Side-chain replacements in a minibinder against an HPr family phosphocarrier protein

The target is an HPr family phosphocarrier protein from Alphaproteobacteria.

Target sequence: MLHPKGADRGSQVNPDTIERESHSPEKTLTRDFVIVNKKGLHARATAKFVQCCEAYESVISITKDDETVGGDSIMAILTLGAAKGSTLRVTATGQDAEKALDALEALIASRFGEGE

Starting binder sequence: SARRRRLRADLRTLLDTIERIAREPDPREELREFTEDFRKVHGNPILIRVLEETAEAPSMEEAIARHRRRYLA

All structures and outcomes here come from prediction and computational assessment of the binding interface, and none is measured.

In round 1, the binder replacement L47K is computed to be strongly unfavorable. L47, in the binder's third helix, only grazes target M75, and lysine does the same. The losses appear in the first helix, where binder T13 leaves target L78 and binder T17 leaves target A43. A charge beside the nonpolar methionine may shift how the binder sits. The starting design remains the parent, the best design so far and the basis for the next round.

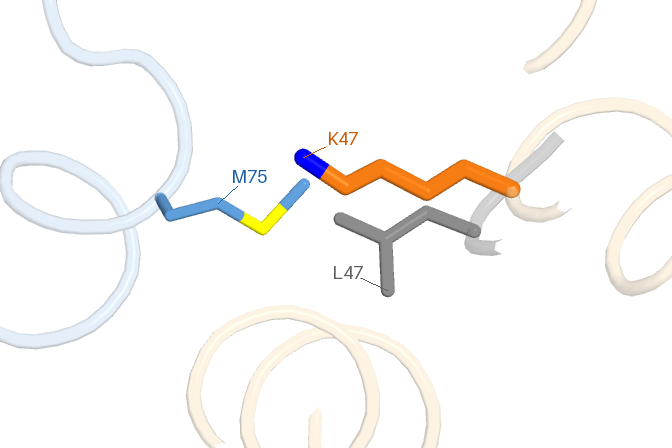
L47K beside target M75, with the old side chain in gray, the new one in orange and target residues in blue. The close-ups each come from a single predicted structure, whose polar contacts are dashed; the text follows the consensus of the predictions, so the two can differ.

Round 2 tests N44E, which is predicted to be very harmful. Binder N44 lies in a loop and has no consistent contact with the target, yet with glutamate there the complex cannot be modelled confidently. The contacts do not explain this result, and the replacement is dropped.

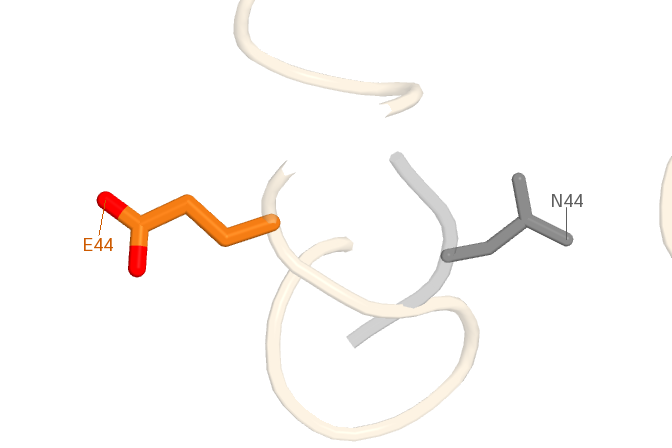
N44E overlaid on the parent's pose, with no target residue near enough to draw.

Round 3 combines I21W and F34D, and the pair is computed to be highly unfavorable. In the parent, I21 in the first helix rests against target A43, while F34 in the second helix covers target A43, R44 and I74. The variant has no reliable placement on the target. Tryptophan may crowd the site, and aspartate puts a charge where a ring met largely nonpolar surface, but the two effects cannot be separated.

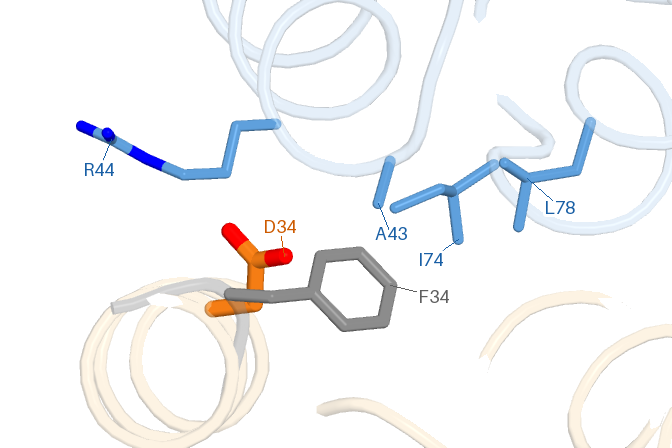
F34D overlaid on the parent's pose, with target A43, R44, I74 and L78.

L14F, in round 4, is predicted to do substantial harm. Leucine in the binder's first helix lies against target M75, and with phenylalanine the binding arrangement becomes uncertain. Both side chains are hydrophobic, so the larger, more rigid ring is probably a poor match for the available space.

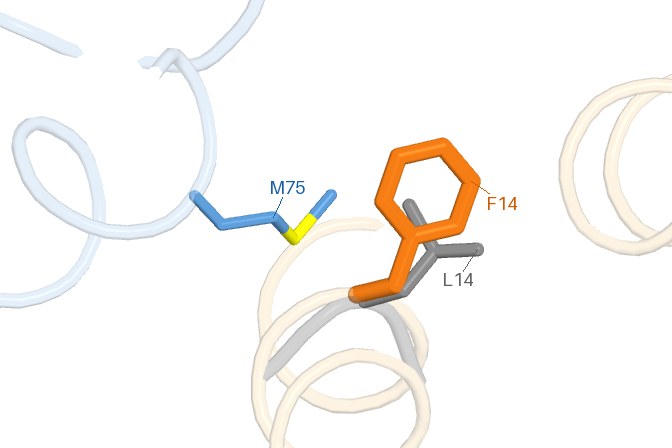
L14F beside target M75.

In round 5, E30A is computed to be strongly unfavorable. Binder E30, in the second helix, makes only marginal contact with target K39 and R44, and alanine keeps no regular contact at all. The size of the penalty suggests that a negative charge near these basic residues matters even without a steady salt bridge.

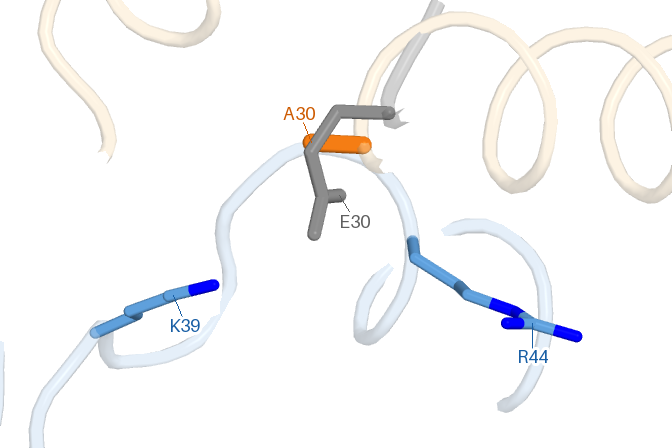
E30A with target K39 and R44.

The conservative replacement E33D, in round 6, is predicted to be very harmful. Binder E33, also in the second helix, lies along target R44 and forms a salt bridge with it. Aspartate retains both interactions, so the contacts leave the loss unexplained. Its shorter reach and weaker preference for helices are possible causes.

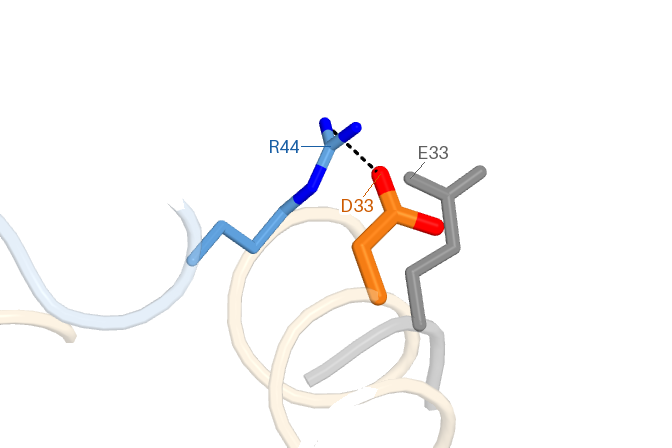
E33D beside target R44.

Round 7 pairs E30G with F34Y, a combination computed to be heavily unfavorable. The parent's light E30 contacts with target K39 and R44, and its F34 contacts with target A43, R44 and I74, give way to a complex that cannot be placed with confidence. Glycine removes a charge and tends to loosen a helix, while tyrosine adds a hydroxyl that may be hard to bury. Either could be responsible.

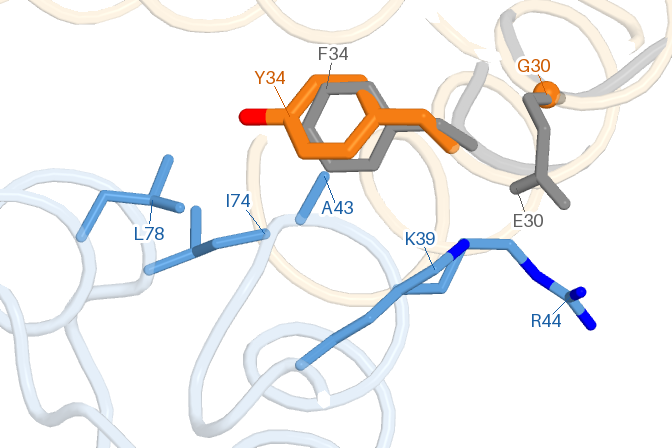
F34Y and E30G overlaid on the parent's pose, with target K39, A43, R44, I74 and L78.

For K40R in round 8, the computed effect is strongly unfavorable. Lysine in the binder's second helix rests against target Q51, whereas arginine only brushes it. Binder T17 gains a contact with target L78 and binder E30 gains a salt bridge with target K39, but these do not rescue the variant. The looser fit at Q51 may contribute, although it hardly accounts for so large a loss. The parent is still the starting design.

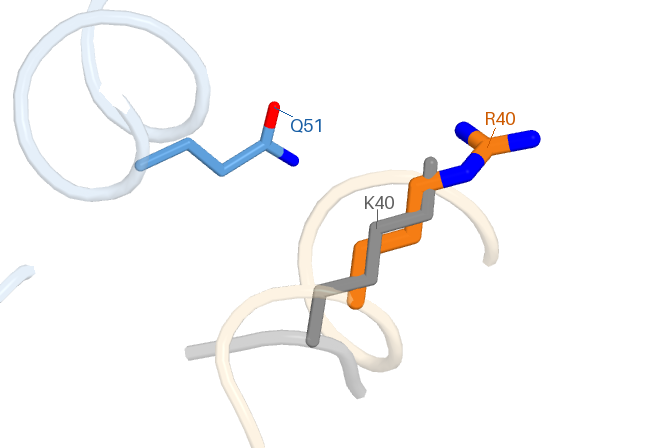
K40R beside target Q51.

Round 9 introduces R20Q and H42N, which together are predicted to be helpful. Binder position 20, in the first helix, has no lasting target contact as either arginine or glutamine. In the loop after the second helix, binder H42 rests against target I74, and the smaller asparagine lightly touches both I74 and M75. Elsewhere, binder E30 gains a salt bridge with target K39. Removing a positive charge may suit the basic residues on this face of the target, or the smaller loop residue may let the helices settle, but neither replacement is tested alone. Both are carried forward in the new parent.

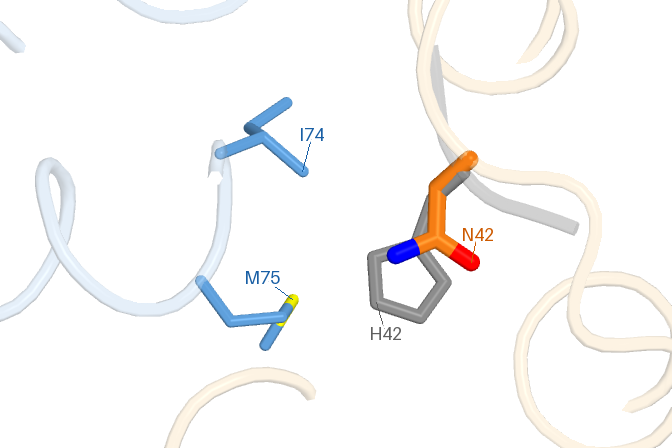
H42N with target I74 and M75.

In round 10, I21E with F34L is computed to be highly unfavorable. Glutamate keeps only a trace of the contact that I21 makes with target A43. F34 in this parent meets target A43, A47 and I74, whereas leucine meets A43 and R44. Binder T17 loses target A43, and binder E30 loses its salt bridge with target K39. Binder D37 switches its salt bridge from target K48 to R44 and picks up target A47. The pattern suggests weaker nonpolar packing around A43 and I74, though it cannot be assigned to one replacement.

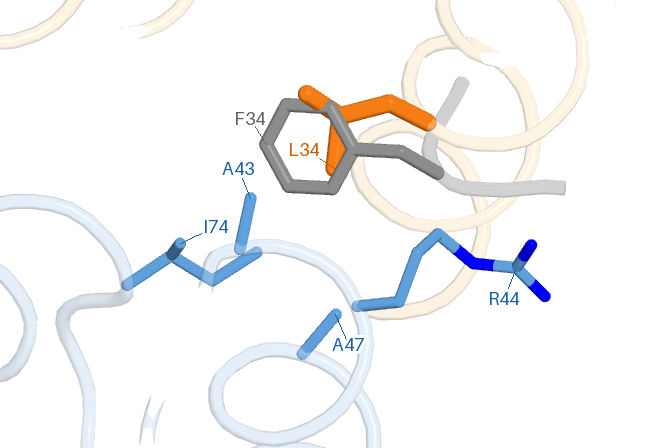
F34L with target A43, R44, A47 and I74.

L47F, in round 11, is predicted to be harmless, performing about as well as the parent. Phenylalanine skims target M75 just as leucine does. Considered alongside L47K, this suggests that the position tolerates extra bulk if the side chain stays hydrophobic. With no clear gain, the parent keeps L47.

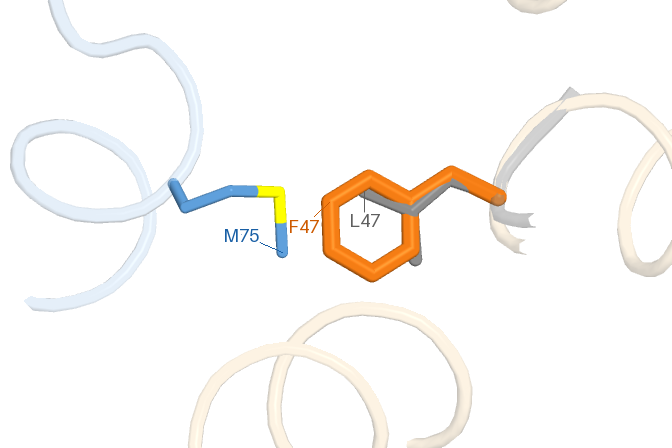
L47F beside target M75.

Round 12 makes the single replacement F34I, which is computed to be strongly unfavorable. Isoleucine retains target A43 and touches R44, but gives up A47 and I74. Binder T17 and I21 both lose target A43, and binder D37 loses its salt bridge with target K48. Hydrophobicity alone therefore seems insufficient at position 34. The phenyl ring probably bridges A43 and I74 in a way that also holds the first helix against the target.

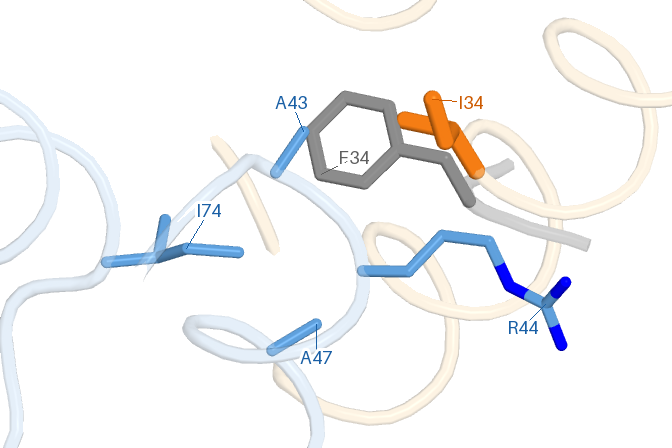
F34I with target A43, R44, A47 and I74.

In round 13, K40M is predicted to be harmful, though less severely than the earlier setbacks. Methionine lies against target Q51 as lysine does, so the contacts offer no explanation. An uncharged, nonpolar side chain may be less suited to this polar part of the interface.

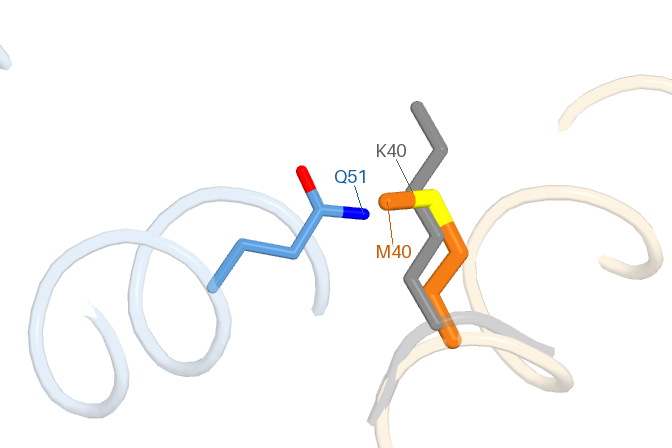
K40M beside target Q51.

D37P and K40D, combined in round 14, are computed to be very unfavorable. In the parent, binder D37 forms a salt bridge with target K48 and binder K40 contacts target Q51. The variant has no dependable binding arrangement. Proline is likely to distort the second helix, and aspartate reverses the charge at position 40, but their individual contributions are unknown.

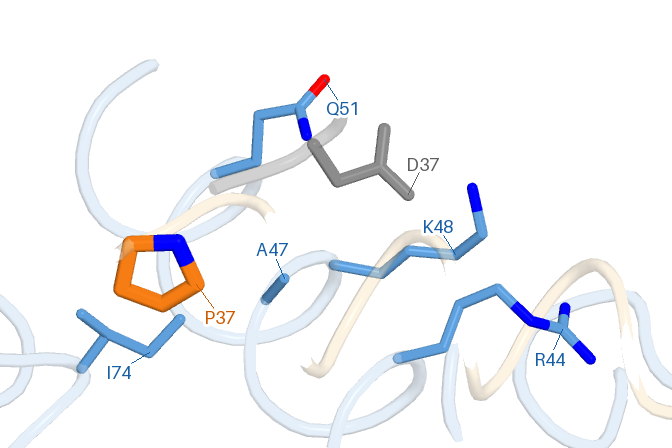
D37P overlaid on the parent's pose, with target R44, A47, K48, Q51 and I74.

Round 15 applies L14F together with E30N, and the pair is predicted to be very harmful. Phenylalanine contacts target M75 more fully than leucine does in this parent, but binder T13 loses its own contact with M75. Asparagine forfeits the E30 salt bridges with target K39 and R44, and the bridge from binder D37 to target K48 also disappears. The result agrees with rounds 4 and 5, where enlarging L14 and neutralizing E30 are each costly, so both may contribute here.

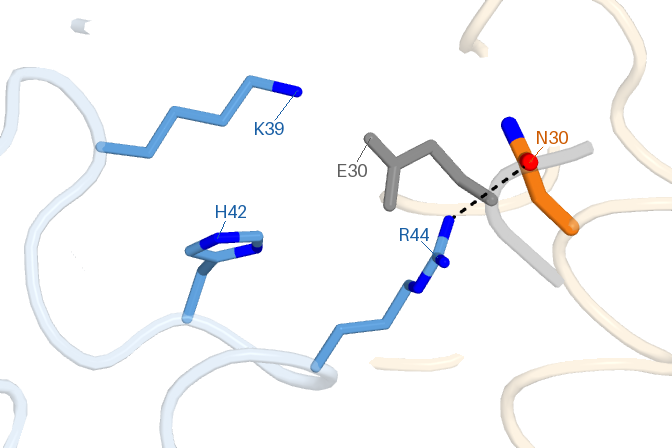
E30N with target K39, H42 and R44.

In round 16, D37F is computed to be favorable. Aspartate in the binder's second helix forms a salt bridge with target K48, whereas phenylalanine settles against target A47, V50, Q51 and I74. The gain comes despite further losses: binder E30 no longer pairs with target K39, binder E33 no longer lies along target R44, and binder K40 leaves target Q51. Covering this mostly nonpolar patch with a ring appears to be worth more than the interactions surrendered. D37F joins R20Q and H42N in the new parent.

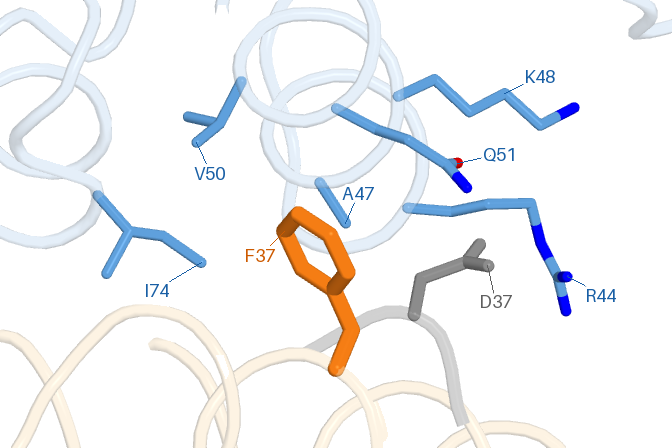
D37F with target R44, A47, K48, V50, Q51 and I74.

Round 17 returns to K40R, which on this parent is predicted to be harmless but no improvement. K40 now has no steady partner, and arginine forms a salt bridge with target E54, perhaps too exposed to add much. The contrast with round 8 shows that the same replacement can fare differently in different parents, possibly because lysine no longer has a Q51 contact to lose. The parent retains K40.

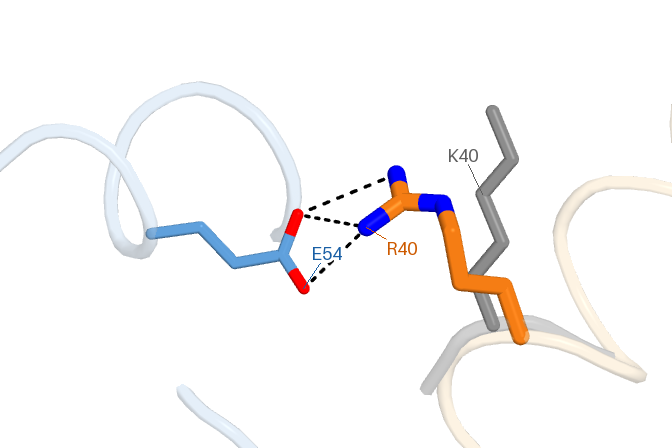
K40R beside target E54.

E24W, in round 18, is computed to be strongly unfavorable. Binder E24, in the loop after the first helix, forms a salt bridge with target K39. Tryptophan instead lies against target K39 and H42. Unlike the patch reached by F37, this site is charged and polar, and added surface contact apparently cannot make up for the lost charge pairing. The replacement is not kept.

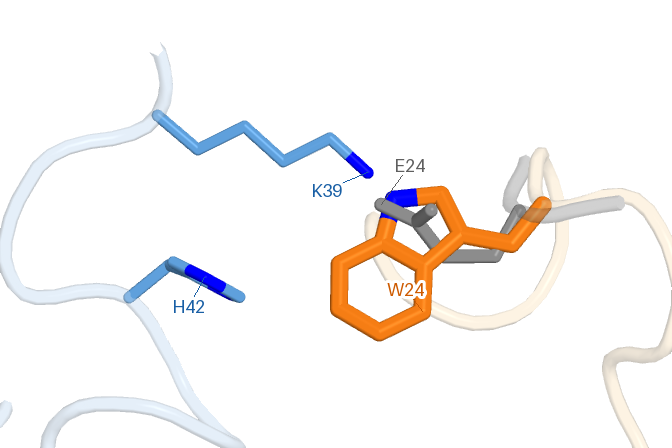
E24W with target K39 and H42.

The best design overall is the round 16 variant, carrying R20Q, H42N and D37F. Its interface is modelled with confidence and is predicted to be much better than that of the starting design.

Final binder sequence: SARRRRLRADLRTLLDTIEQIAREPDPREELREFTEFFRKVNGNPILIRVLEETAEAPSMEEAIARHRRRYLA

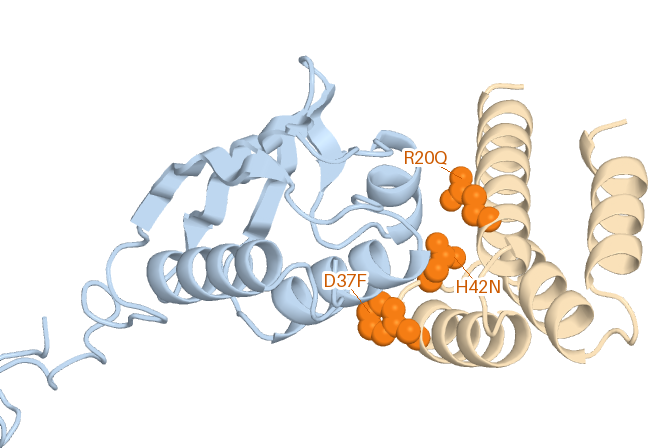
The whole final complex, with the target in pale blue, the binder in pale orange and the side chains that differ from the start as orange spheres.

The predictions favor a binder that covers the target's nonpolar helical surface with closely fitted side chains. Phenylalanine is preferred at binder position 34, against target A43 and I74, and at position 37, against target A47, V50, Q51 and I74. Binder F38 and V41 add to the packing around I74, although neither is varied here. Target M75 is surrounded by binder D10, T13, L14, F38 and L47, with leucine preferred over phenylalanine at position 14 and either accepted at position 47. Binder T17 and I21 complete the contact with target A43.

Beside this surface, the predictions favor acidic side chains facing the target's basic residues, with binder E24 paired to K39 and binder E30 to R44. Glutamate is also preferred over aspartate at position 33, lysine is the safest choice tested at position 40, and Q20 and N42 are supported as a pair. The changes to avoid are replacing the F34 ring, removing the charge at binder position 24 or 30, and introducing lysine at binder position 47 or glutamate at binder position 44. Proline within the second helix is also suspect, although it is tested only in combination.